Biochemist: This site on the ribosomal protein bL21 mixes greasy valine, methionine and isoleucine side chains with polar glutamine, asparagine and arginine, spread over strands and loops. How can a helical minibinder cover the first kind without leaving the second short of hydrogen bonds?

The target is: MYAVFQSGGKQHRVSVGQTVRLEKLDVEIGKTINFEKVMMVAKNNNVHIGQPFIKDIKIIAEVLTHGRSHKVMILKFRRRKHFRKQRGHRQCFTEVKIIGVHGLIGV

The starting binder is: SEYMRRLRRARRTARRLIRMLLASPSGEFRAIGRKLREVYRDNPDDADVLEMVLGIVRLVIRSAEQ

Co-folded model of the target and the binder:
Amino acid sequence: MYAVFQSGGKQHRVSVGQTVRLEKLDVEIGKTINFEKVMMVAKNNNVHIGQPFIKDIKIIAEVLTHGRSHKVMILKFRRRKHFRKQRGHRQCFTEVKIIGVHGLIGV
Amino acid sequence: SEYMRRLRRARRTARRLIRMLLASPSGEFRAIGRKLREVYRDNPDDADVLEMVLGIVRLVIRSAEQ
């Protein structure tokens, strides 16, 4: 059993108990989020697909952490001092744990 | 126009991928393929639905490679 939902313009395939990194969300660690843009739910050959989103369904997730990533800033440091503030390469993310899918009615 | 060429290509890709799901030995993939075909047929000119179809198929196929 798994679901596909959209967050931050990207689609994510998840199962209950799975963690996933999403585009940053402004929610405190330990709080829950409801994702309503659910595109598909698949359960034992029982498949529900939205047009593009399934009505009256949501994915419940708990915020685990927020973070940033970056890769190329050190290589840019070797250039002359003209090239110094390249912090635009960082991507902020929110990591969540999928705890449930509610609204299980056969949409 | 270039937009229309992209749209036609996306439709061809979606139909091809749906056929692959329908031909799968997995009953789950065949069920997904049937539902995607239904949604695609009901919304032939809806770019948001087409994007959803392509996105779903890519996510489903990627997991099967495990």

Structural biologist: We can compare each candidate with its parent, the best design so far. The structures, and every verdict of stronger, weaker or unchanged binding, come from computation rather than measurement.

Biochemist: What does M52F do, in the binder's third helix?

Structural biologist: It is predicted to weaken binding. The methionine lies against the target's M39, I49, G50 and P52, whereas the phenylalanine candidate cannot be placed reliably. A rigid ring may fit poorly there.

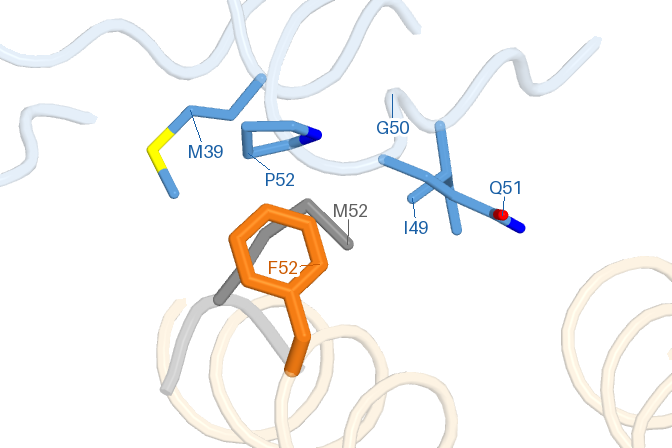
M52F beside target M39, I49, G50, Q51 and P52, with the old side chain gray, the new one orange and target residues blue. Each close-up shows one of several predicted models, with close polar atoms joined by dashes; the text counts only contacts that most of the models share.

Biochemist: And L59Y, further along that helix?

Structural biologist: That candidate is predicted to bind far worse. Leucine rests on the target's V4, Q11 and R13, and with tyrosine no dependable arrangement emerges. I suspect the larger side chain crowds those strands.

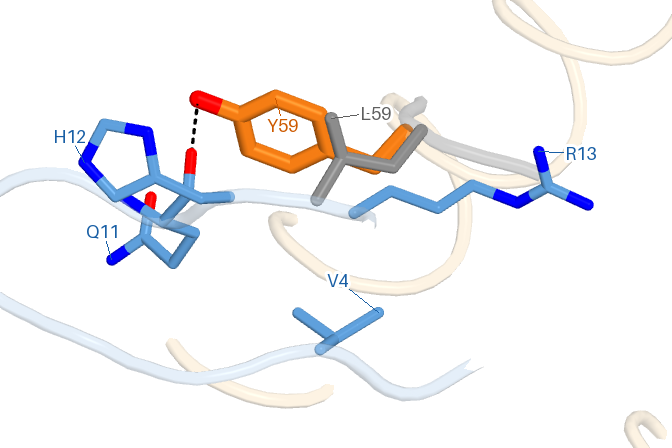
L59Y with target V4, Q11, H12 and R13.

Biochemist: What about D48I, early in the same helix?

Structural biologist: Predicted binding is about the same. Aspartate only grazes the target's P52, while isoleucine settles against it. The added hydrophobic contact brings no evident benefit, so the parent stays.

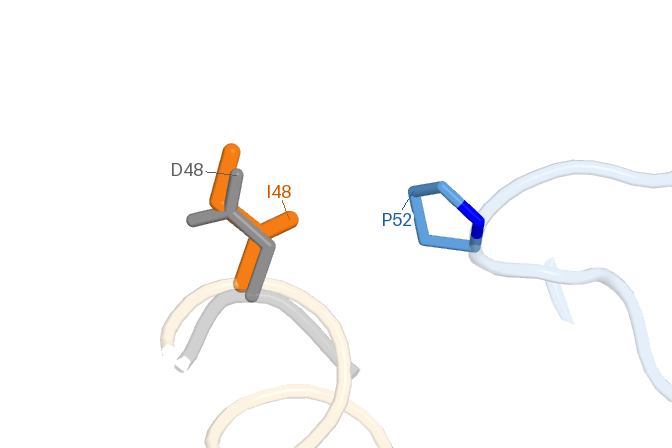
D48I next to target P52.

Biochemist: How does I32Y fare, in the second helix?

Structural biologist: It underperforms badly in silico. Isoleucine meets the target's M40 and V47, a natural hydrophobic pairing. The tyrosine candidate has no trustworthy pose, perhaps because this patch cannot accommodate a large ring with a polar tip.

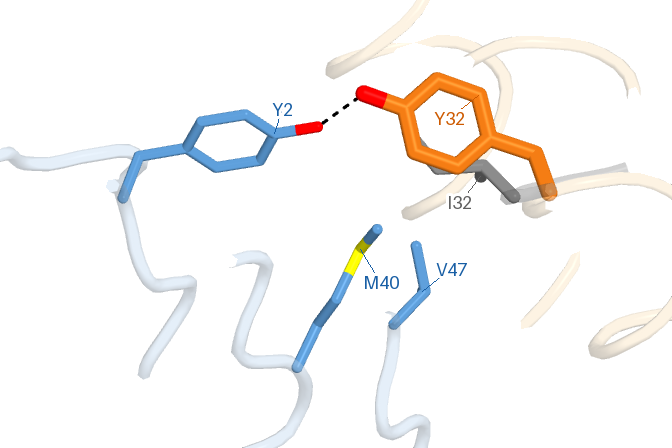
I32Y with target Y2, M40 and V47.

Biochemist: And K35F, one turn along?

Structural biologist: It is predicted to impair binding severely. Lysine leans on the target's V47 and I49, presumably through its hydrocarbon stem. Phenylalanine leaves the binding geometry uncertain, suggesting that hydrophobicity cannot substitute for a suitable shape.

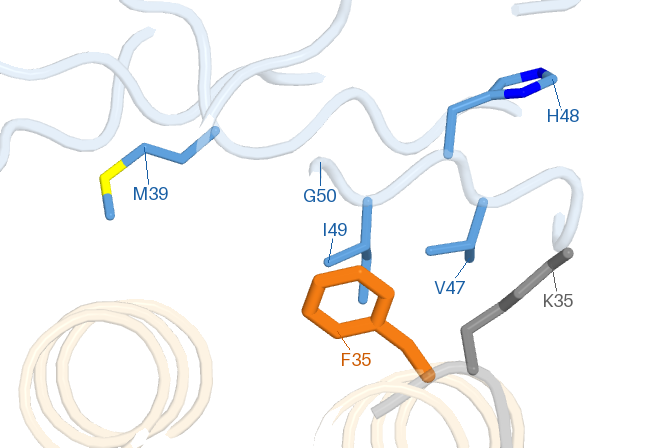
K35F laid onto the parent's pose, with target M39, V47, H48, I49 and G50.

Biochemist: What happens with Y40L, also in the second helix?

Structural biologist: Computed binding hardly moves. Neither side chain touches the target consistently. Elsewhere, binder I56 gains contact with target M39, while binder L59 and S63 stop packing against target R13. The mutation is not kept.

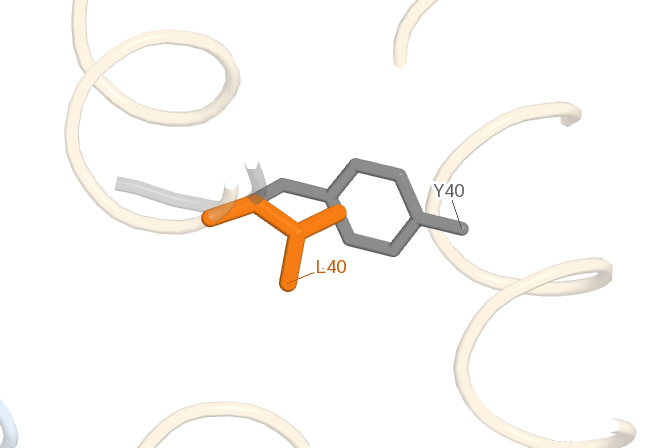
Y40L, with no target residue close enough to be drawn.

Biochemist: What does K35R do?

Structural biologist: It roughly matches the parent in silico, so lysine stays. Arginine, also long and positively charged, covers the same target residues, V47 and I49. Binder I56 picks up target M39, and binder A31 loses target N45.

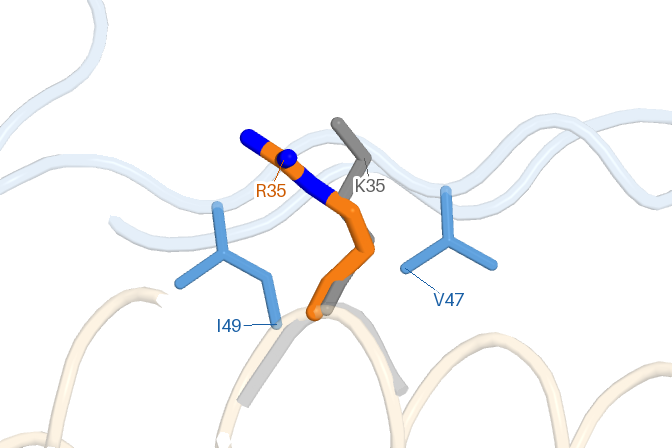
K35R with target V47 and I49.

Biochemist: And S63W, near the binder's C terminus?

Structural biologist: Binding is predicted to stay level, and serine remains. Tryptophan gives up serine's hydrogen bond to target R13, but still lies against it and also reaches target Y2. Binder I56 gains target M39, while binder E28 and A31 lose their contacts with target N45, and binder M52 loses target G50. The gains and losses may cancel.

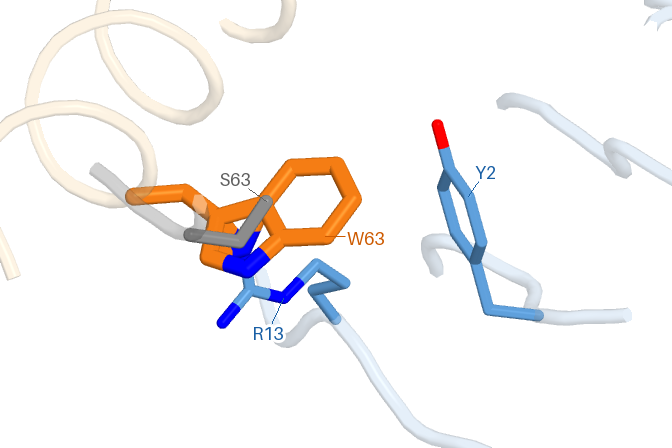
S63W with target Y2 and R13.

Biochemist: How about M52E?

Structural biologist: It is predicted to improve binding, and this candidate becomes the parent. Glutamate keeps methionine's contacts with target M39 and P52 but drops I49 and G50. Binder E28, A31 and I56 gain target Y2, V47 and V4, respectively, while binder L36 and V39 lose target I49 and binder L59 loses target V4. A polar tip may suit the nearby target glutamines, Q6 and Q11, though the wider rearrangement could also matter.

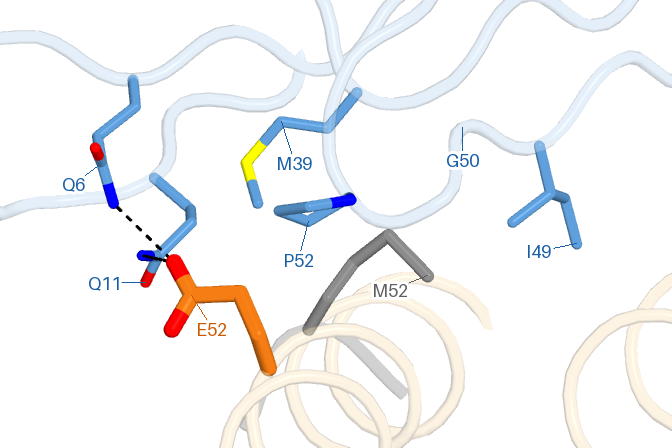
M52E with target Q6, Q11, M39, I49, G50 and P52.

Biochemist: What does I32M do on that parent?

Structural biologist: This mutation is predicted to weaken binding sharply. Isoleucine's fit against target M40 and V47 gives way to an unreliable pose. Since tyrosine also fares badly here, I infer that the patch prefers a compact, branched side chain.

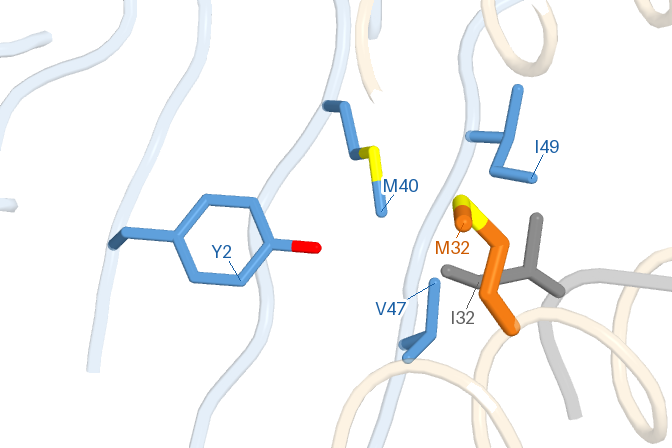
I32M with target Y2, M40, V47 and I49.

Biochemist: And N43Y, in the loop between the second and third helices?

Structural biologist: The candidate is predicted to bind much worse. Asparagine forms a hydrogen bond with target Q51, and with tyrosine the complex cannot be modelled confidently. Losing that amide pairing, or disturbing the loop, could be responsible.

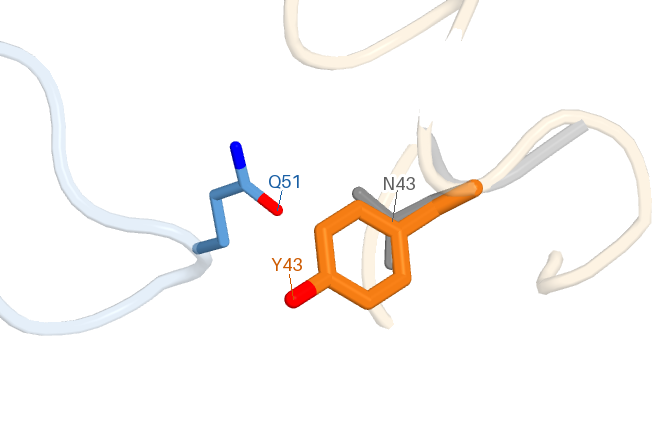
N43Y laid onto the parent's pose, beside target Q51.

Biochemist: What about E52Q?

Structural biologist: It outperforms the parent in silico and is carried forward. Glutamine still touches target P52 but no longer M39, and binder I56 loses target M40. Those losses don't explain the gain. Possibly a neutral amide offers glutamate's polarity without the cost of partly burying a charge.

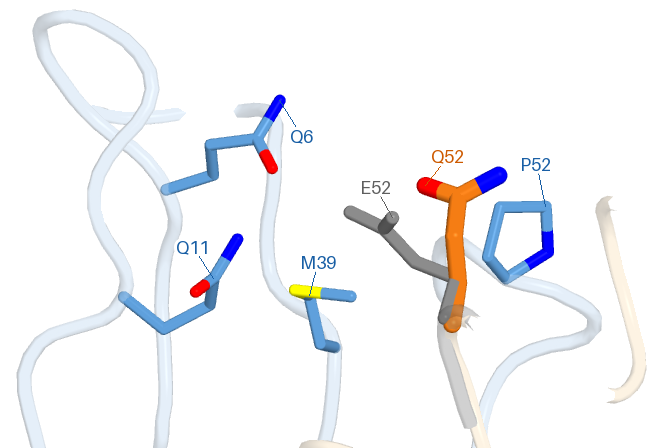
E52Q with target Q6, Q11, M39 and P52.

Biochemist: And I56A, in the middle of the third helix?

Structural biologist: It is predicted to strengthen binding, giving us a new parent. Isoleucine touches target V4 and M39. Alanine keeps both, adds target M40 and makes a backbone hydrogen bond with target Q11. Binder L59 also gains target H12 and R13. The smaller side chain probably lets the helix sit closer to the strands.

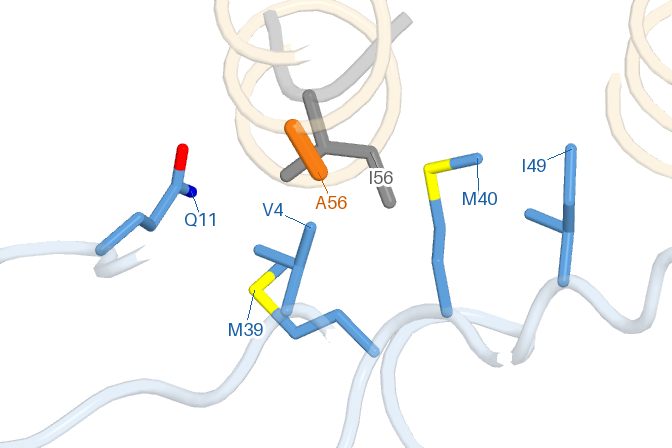
I56A with target V4, Q11, M39, M40 and I49.

Biochemist: How does G27Y fare, at the start of the second helix?

Structural biologist: Predicted binding is essentially unchanged. Tyrosine rests against target N45, which glycine only brushes, but binder E28 loses its backbone hydrogen bond to that residue. Glycine stays.

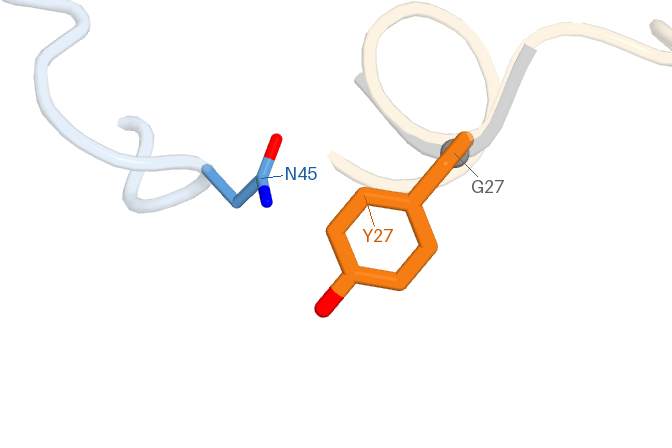
G27Y beside target N45.

Biochemist: And G27D?

Structural biologist: That also comes out about even in silico and is set aside. Like glycine, aspartate scarcely reaches target N45, and the same hydrogen bond from binder E28 disappears. This edge of the interface seems tolerant.

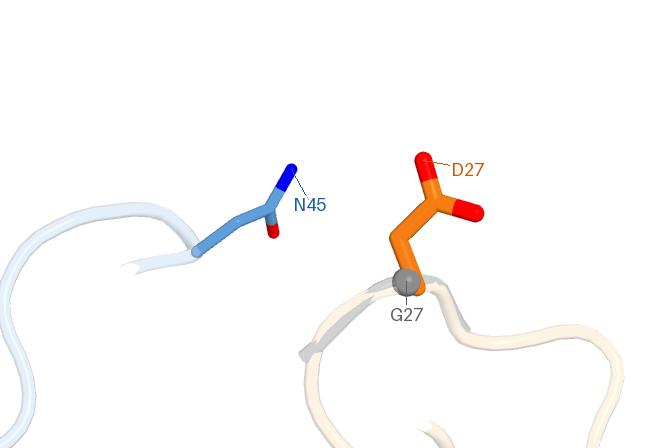
G27D beside target N45.

Biochemist: What does L36K do, midway along the second helix?

Structural biologist: It is predicted to impair binding greatly. Both side chains only skim target I49, so direct contacts don't explain it. Binder A31 loses target V47, and binder E28 loses its backbone hydrogen bond to target N45. Leucine may support the binder's own helix packing, where a charge would be costly.

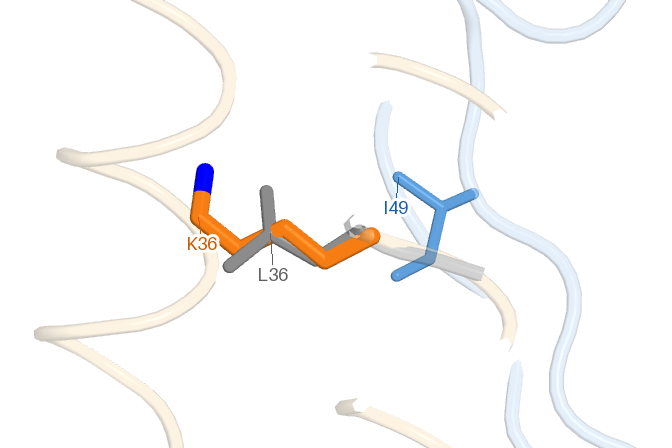
L36K beside target I49.

Biochemist: And K35V?

Structural biologist: Binding is predicted to hold steady, and the parent stays. Valine preserves lysine's contacts with target V47 and I49. Taken with arginine and phenylalanine, this suggests that the position needs no charge and accepts aliphatic carbon more readily than a ring.

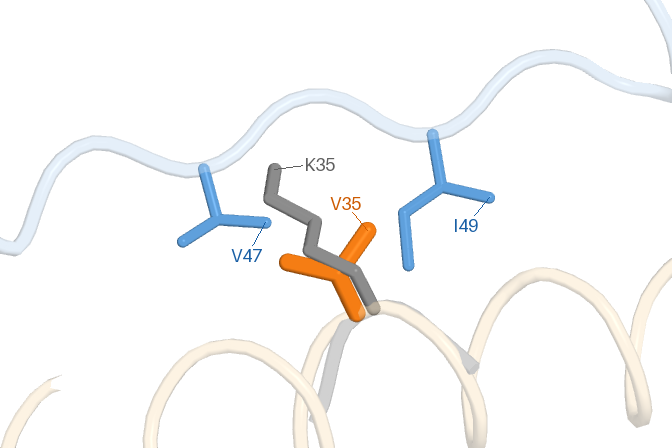
K35V with target V47 and I49.

Biochemist: Which design comes out best overall?

Structural biologist: The one carrying M52Q and I56A relative to the start. It is predicted to bind far better than the starting binder, with a confidently modelled interface.

Its sequence is: SEYMRRLRRARRTARRLIRMLLASPSGEFRAIGRKLREVYRDNPDDADVLEQVLGAVRLVIRSAEQ

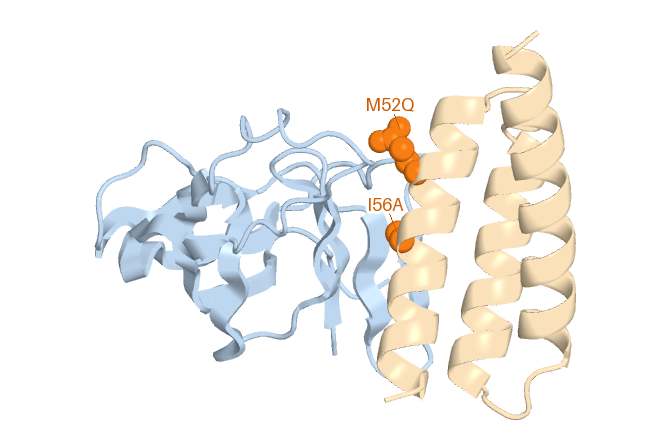
The whole final complex, with the target pale blue, the binder pale orange and the changed side chains, Q52 and A56, as orange spheres.

Biochemist: So what does this target want from a binder?

Structural biologist: The predictions favor compact hydrophobic side chains bordered by polar partners. On the binder's third helix, that means a small residue at 56, against target V4, M39 and M40, and a neutral polar one at 52, against target P52. Both make backbone hydrogen bonds with target Q11. Binder L59 covers target Q11, H12 and R13, while binder V60 meets target Y2 and M40.

On the second helix, they favor branched I32 against target M40 and V47, lysine, arginine or valine at 35 over target V47 and I49, and leucine at 36. In the loop, binder N43 supplies an amide for target Q51. Binder positions 27, 40, 48 and 63 tolerate the mutations tried without benefiting. The predictions argue against aromatic rings at binder positions 32, 35, 43, 52 and 59, methionine at 32 and lysine at 36.